How does a protein get a grip on a surface made largely of polar groups? At this site on a ricin B lectin domain-containing protein from Flavobacteriaceae, asparagines, glutamines and loop backbone surround a scattering of hydrophobic side chains. Water already hydrogen-bonds well to such groups, so a binder has to replace whatever it displaces. All structures and outcomes here are computed, and none has been tested in the lab.

The target: MKTTNLIIKAFNDTNYCWEAFPSTKNEEIAMNTYDPENQDQKWTIIDSKITINTKNQGAKVAESYPNNNRLETSNNHPNDVDQVFNFQHVKGQDSNVYFISCNTKNQGLLYVYGNSKNHQGIGLREYNHSDTELYWVIE

The starting binder, a nanobody: QVQLVESGGGLVQAGGSLRLSCAASGITFSDYNMAWYRQDPGKQRALVARINDDGRKYYDDSVKGRFTISRDNAKNTVHLQMNSLKPEDTAVYYCNANSWEERAQYWGQGTQVTVSS

Residues are numbered sequentially along each chain, without an antibody numbering scheme. The nanobody meets the target with its CDR2 and CDR3 loops and part of its framework. Each mutant is made from the running best and compared with it, beginning with the starting design.

What happens when the binder's Arg103 changes to Gln? This CDR3 arginine lies against the target's Phe99, Tyr111 and Tyr127 and hydrogen-bonds to Tyr127. The modelled interaction gets much weaker, with no reliable placement of the binder. Arginine's flat, charged tip suits aromatic rings, and in this setting a shorter, neutral amide apparently cannot stand in for it.

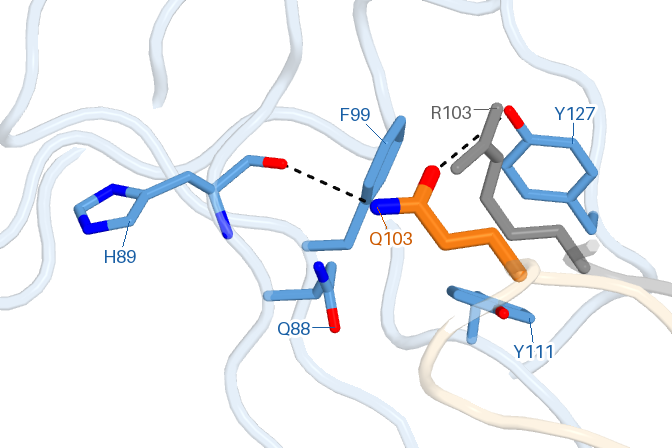
Arg103 to Gln near the target's Phe99, Tyr111 and Tyr127, with the old side chain gray, the new one orange and target residues blue. Each close-up shows one of several predicted models, with close polar atoms joined by dashes; some don't hold up in repeat predictions, and the text doesn't count them.

What about Arg50 to Lys, Tyr58 to Phe and Ser99 to Asp together? In CDR2, Arg50 packs against the target's Asn103 and hydrogen-bonds to it, backbone included, while Tyr58 rests on the target's Val81. Ser99, in CDR3, grazes the target's Leu109. The trio is predicted to impair binding severely, leaving the pose uncertain. Altered hydrogen bonding or the new negative charge could be responsible, but the edits cannot be separated.

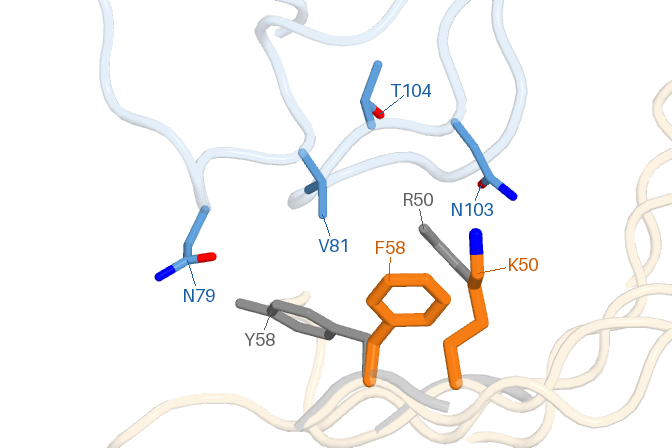
Arg50 to Lys and Tyr58 to Phe, overlaid on the earlier pose near the target's Val81 and Asn103.

How does Trp100 to Tyr fare? This CDR3 tryptophan packs against the target's Asn86 and Leu109, and its backbone hydrogen-bonds to the target's Gln88. The modelled interaction weakens sharply, and no dependable complex emerges. With these neighbors, at least, one aromatic ring does not seem interchangeable with another.

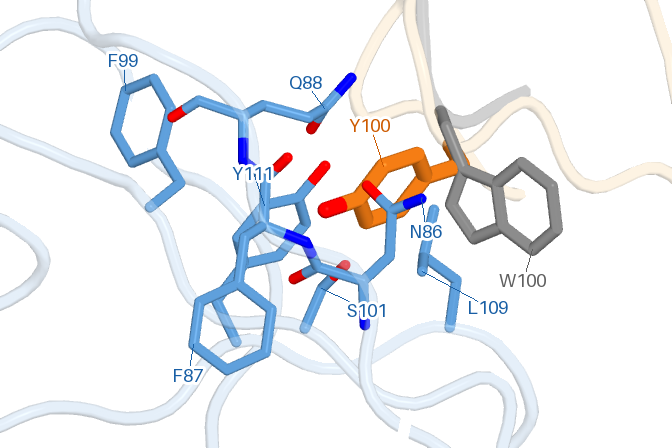
Trp100 to Tyr, overlaid on the earlier pose near the target's Asn86, Gln88 and Leu109.

Does one methylene matter, as in Gln105 to Asn? The binder's Gln105, in CDR3, hydrogen-bonds to the backbone of the target's Gln107 and Leu109 and packs against Gly108 and Leu109. Predicted binding suffers badly, and the binder has no settled position. Asparagine keeps the amide but probably cannot carry it far enough to meet that backbone.

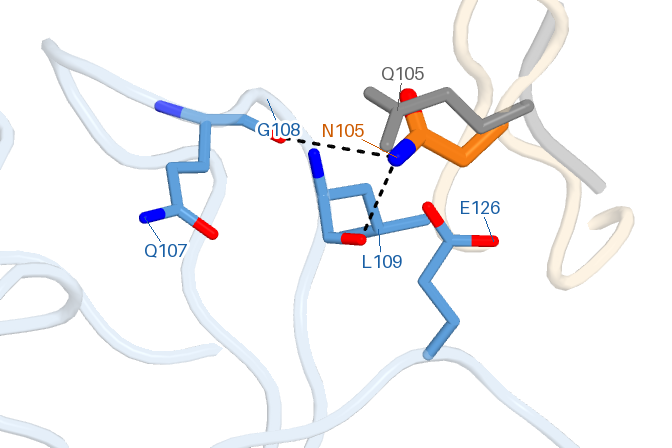
Gln105 to Asn beside the target's Gln107, Gly108 and Leu109.

What if Trp100 to Tyr comes with Ala104 to Ser and Gln105 to Asp? All three binder residues meet the target's Leu109, Ala104 only faintly, and Gln105 also bonds to the backbone there. The modelled interaction is far weaker, without a trustworthy pose. Tyrosine was already costly alone, so this says little about the other edits, although aspartate shares asparagine's short reach.

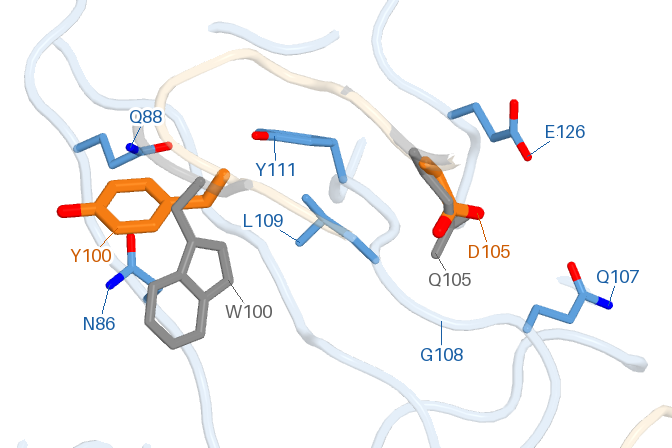
Trp100 to Tyr and Gln105 to Asp, overlaid on the earlier pose near the target's Asn86, Gly108 and Leu109.

What does reversing a charge do, with Arg103 to Asp? The arginine is again the one lying on the target's aromatic cluster. The edit is predicted to impair binding greatly, and the docking becomes unreliable. A short carboxylate is costly to strip of water and likely offers those rings little in return.

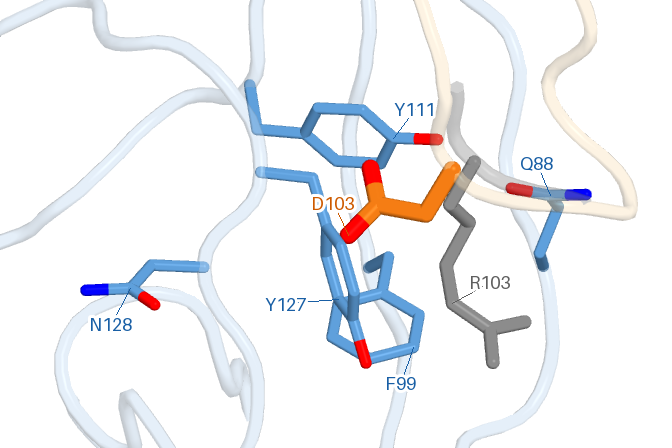
Arg103 to Asp, overlaid on the earlier pose near the target's Phe99, Tyr111 and Tyr127.

How do Asn33 to Tyr, Tyr58 to His and Arg103 to Ala work as a set? Asn33, in CDR1, just brushes the target's Asn103, while Tyr58 covers Val81 and the binder's Arg103 covers the aromatic cluster. The modelled interaction gets much weaker, with no clear binding arrangement. Alanine would leave the rings exposed, which is a plausible cause, though the other edits may contribute.

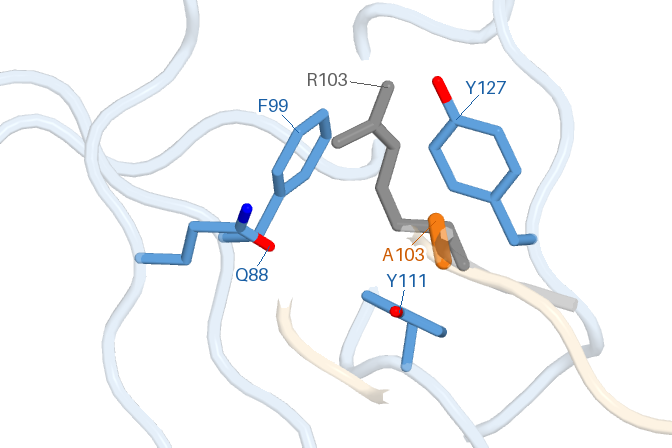
Arg103 to Ala near the target's Phe99, Tyr111 and Tyr127.

What comes of Trp100 to Leu? Here the edit removes the large ring that sits against the target's Asn86 and Leu109. It is predicted to improve binding, and this mutant becomes the running best. Leucine packs against the same residues and keeps the backbone hydrogen bond to the target's Gln88. The contacts do not explain the gain, but a compact hydrophobic group may fit this space more easily.

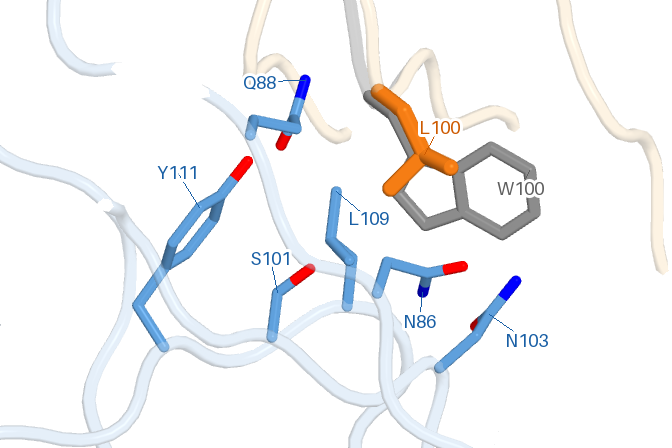
Trp100 to Leu near the target's Asn86, Gln88 and Leu109.

How does the neighboring position respond to Ser99 to Phe? The binder's serine makes only glancing contact with the target's Leu109. The modelled interaction weakens greatly, and the binder cannot be placed with confidence. So faint a contact hardly accounts for that; perhaps the bulky ring disturbs the shape of CDR3.

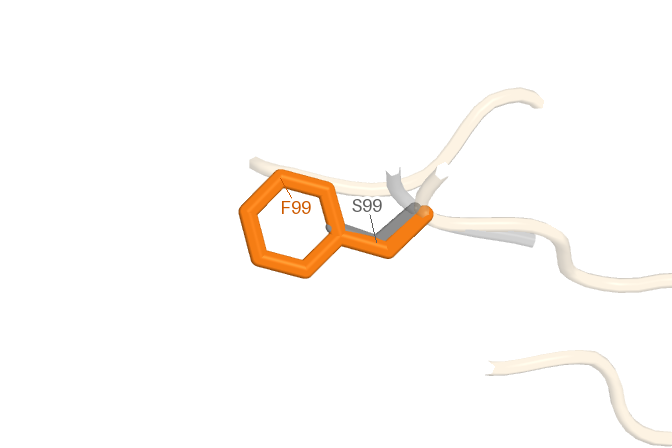
Ser99 to Phe, overlaid on the earlier pose, with no target residue close enough to draw.

And Leu100 to Ser? The binder's leucine lies against the target's Asn86 and Leu109. This is predicted to impair binding heavily, and no convincing pose remains. Serine could in principle keep the backbone bond to the target's Gln88, so the likelier problem is too little side chain to pack.

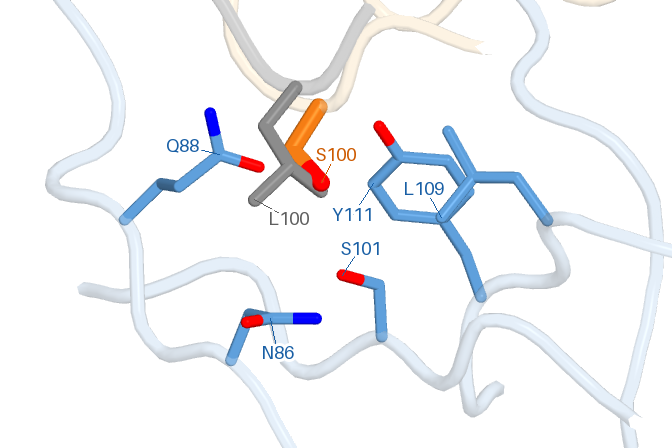
Leu100 to Ser, overlaid on the earlier pose near the target's Asn86, Gln88 and Leu109.

What happens with Arg50 to Leu, Leu100 to Tyr and Arg103 to Gln at once? Arg50 hydrogen-bonds to the target's Asn103, Leu100 packs on Asn86 and Leu109, and the binder's Arg103 packs on the aromatic cluster. The modelled interaction gets stronger, and all three edits pass into the running best.

Leu50 still packs against the target's Asn103 but gives up the hydrogen bonds. Tyr100 now bonds to that asparagine, keeping its packing while losing the backbone bond to Gln88, and the binder's Gln103 covers the same rings as arginine did. Elsewhere, the binder's Glu101 gains a bond to the target's Gln88, Gln105 loses its bond to the target's Gln107, and framework packing shifts.

Tyr100 and Gln103 were each very damaging alone in the starting design, so context matters. Removing Arg50 may free the target's Asn103 to accept the tyrosine, but no single edit can be credited.

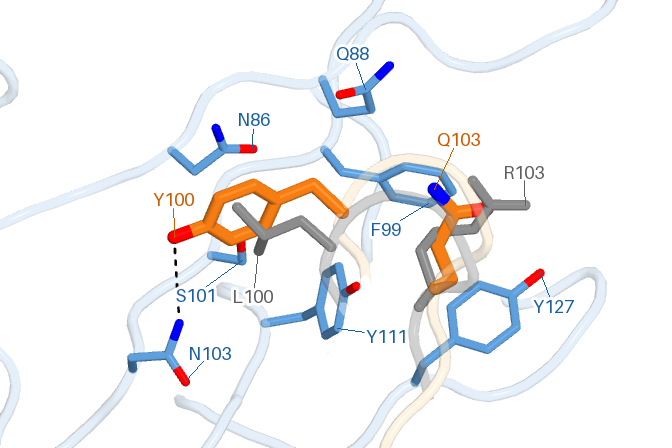
Leu100 to Tyr and Arg103 to Gln near the target's Asn86, Asn103, Phe99, Tyr111 and Tyr127.

What is the effect of Met34 to Leu? This CDR1 methionine has no lasting contact with the target. Predicted binding is essentially unchanged, and the edit is not kept. Leucine makes no steady contact either, and the bond from the binder's Glu101 to the target's Gln88 disappears, suggesting that it matters little.

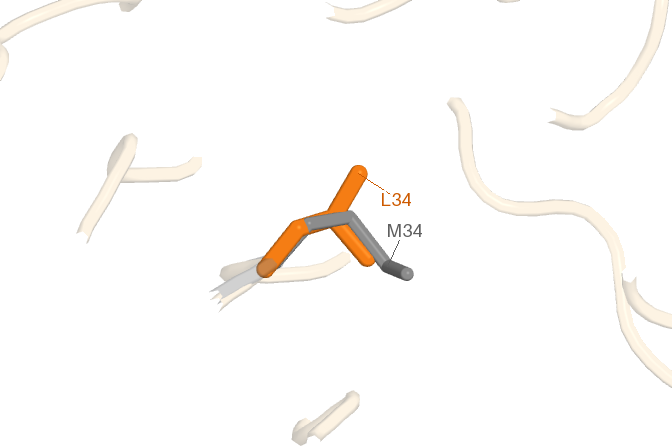
Met34 to Leu, with no target residue close enough to draw.

How about Leu50 to Val, Asn98 to Asp and Tyr100 to Leu? All three binder residues meet the target's Asn103, Leu50 by packing and the others by hydrogen bonds, and Asn98 and Tyr100 also lie against Leu109. The modelled interaction becomes far weaker, and the pose is no longer well defined. Leucine served at position 100 earlier, so changing all these partners of the asparagine together may be the trouble.

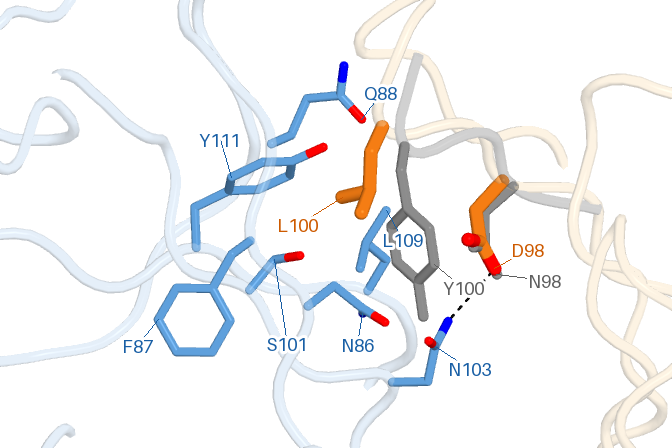
Tyr100 to Leu and Asn98 to Asp near the target's Asn86, Asn103 and Leu109.

What does Asn98 to Pro do on its own? This CDR3 asparagine hydrogen-bonds to the target's Asn103 and packs against Leu109. The change is predicted to impair binding severely, with no credible docked structure. Proline lacks the side-chain amide and constrains the backbone at the base of the loop, and either could explain the loss.

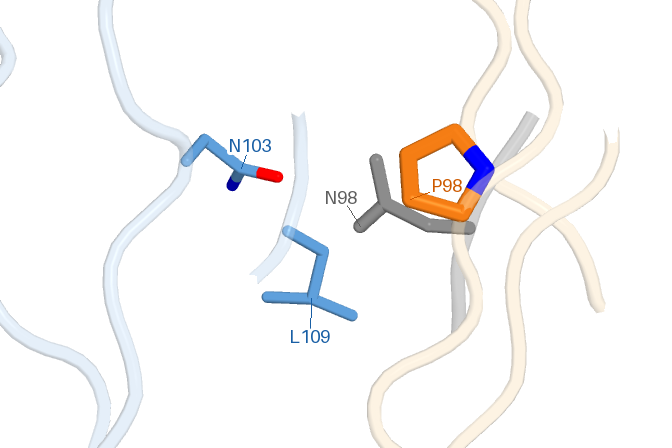
Asn98 to Pro beside the target's Asn103 and Leu109.

How does Tyr100 to Gln turn out? The tyrosine combines packing on the target's Asn86 and Leu109 with a hydrogen bond to its Asn103. The modelled interaction gets much weaker. Glutamine still packs and recovers the backbone bond to Gln88, and the binder's Gln103 gains a bond to the target's Tyr127. However, the bond to the target's Asn103 goes, along with the packing of Leu50 on that residue, of Gln103 on the target's Tyr111 and of the binder's Tyr37 on Gly108. The tyrosine seems to help seat the wider interface.

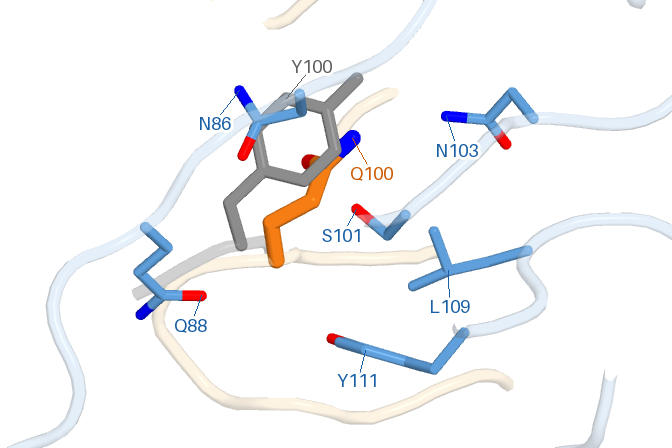
Tyr100 to Gln near the target's Asn86, Gln88, Asn103 and Leu109.

What follows from Tyr58 to Ser? This CDR2 ring rests on the target's Val81, part of a helix. Predicted binding falls steeply. Serine scarcely reaches the valine, and the binder's Tyr37 again loses its packing on the target's Gly108. The ring probably supplies hydrophobic cover that a small polar group cannot.

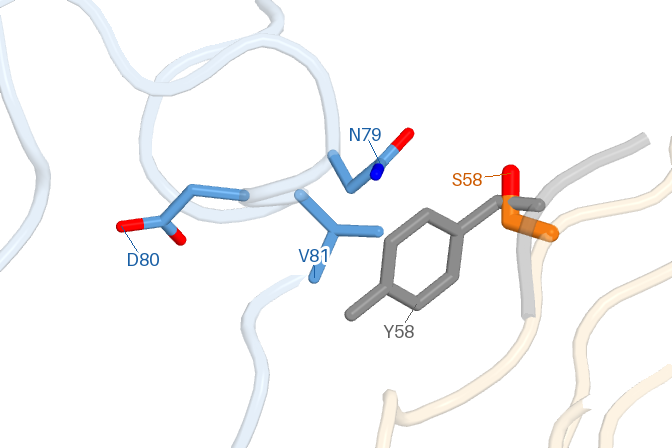
Tyr58 to Ser near the target's Asn79 and Val81.

What about the adjacent edit, Lys57 to Ile? This CDR2 lysine makes no persistent contact with the target. The edit is predicted to improve binding and joins the running best. Isoleucine has no steady contact either, so the reason is unclear. Its branched side chain favors an extended backbone and might steady the stretch carrying Tyr58.

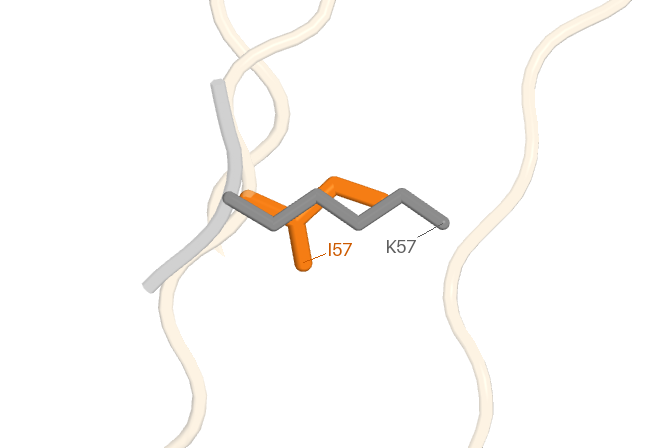
Lys57 to Ile, with no target residue close enough to draw.

What does Tyr100 to Phe do? It removes just the hydroxyl from a binder residue that packs against the target's Asn86 and Leu109 and bonds to its Asn103. The modelled interaction weakens greatly. Phenylalanine keeps the packing but loses the hydrogen bond, good evidence that the hydroxyl matters in this arrangement.

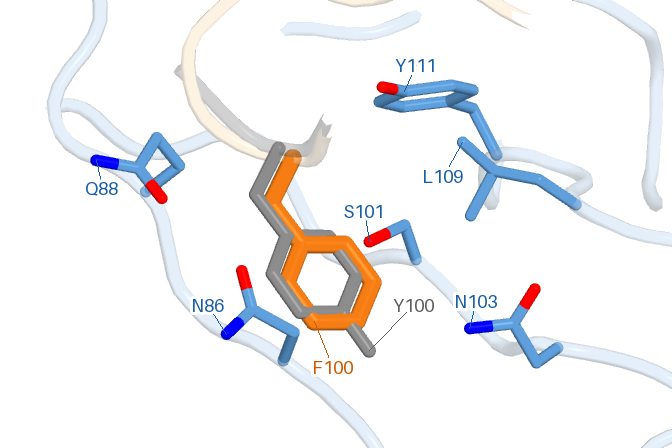
Tyr100 to Phe near the target's Asn86, Asn103 and Leu109.

The best design overall carries Arg50 to Leu, Lys57 to Ile, Trp100 to Tyr and Arg103 to Gln. It has a confidently modelled interface and is predicted to bind far better than the starting design.

Its sequence: QVQLVESGGGLVQAGGSLRLSCAASGITFSDYNMAWYRQDPGKQRALVALINDDGRIYYDDSVKGRFTISRDNAKNTVHLQMNSLKPEDTAVYYCNANSYEEQAQYWGQGTQVTVSS

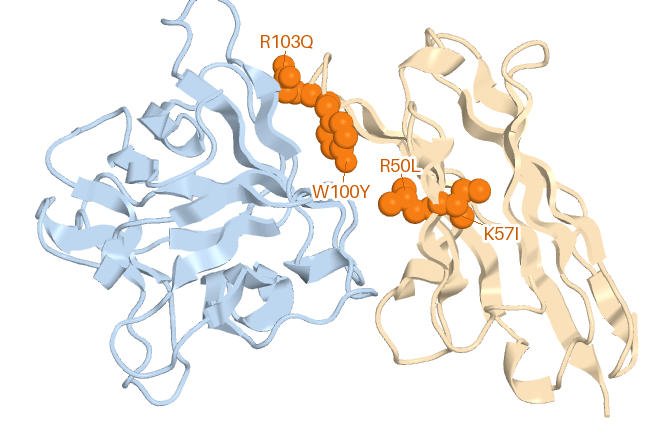
The final complex, with the target pale blue, the binder pale orange and the side chains that differ from the start as orange spheres.

What, then, does this target want? The predictions favor careful treatment of its Asn103 and Leu109. In the best design, the binder's Asn98 and Tyr100 hydrogen-bond to the former and pack against the latter, with Leu50 resting on the asparagine. Position 100 depends on its neighbors: leucine is favored alongside Arg50 and Arg103, and tyrosine, hydroxyl included, alongside Leu50 and Gln103.

The target's Phe99, Tyr111 and Tyr127 appear to need a long side chain at binder position 103, with glutamine succeeding only in that combination. Binder position 105 favors glutamine's reach to the target backbone, position 58 a tyrosine over Val81, and position 57 isoleucine over lysine. The framework's Tyr37, Gln44, Arg45 and Leu47 hold the target's loop from Thr104 to Gly108, though none was varied.

The predictions argue against shortening binder residues 58 or 105, and against proline at 98, phenylalanine at 99, serine at 100 or aspartate at 103. They also warn against judging an edit apart from its neighbors, since side chains that are costly alone can be favored in combination.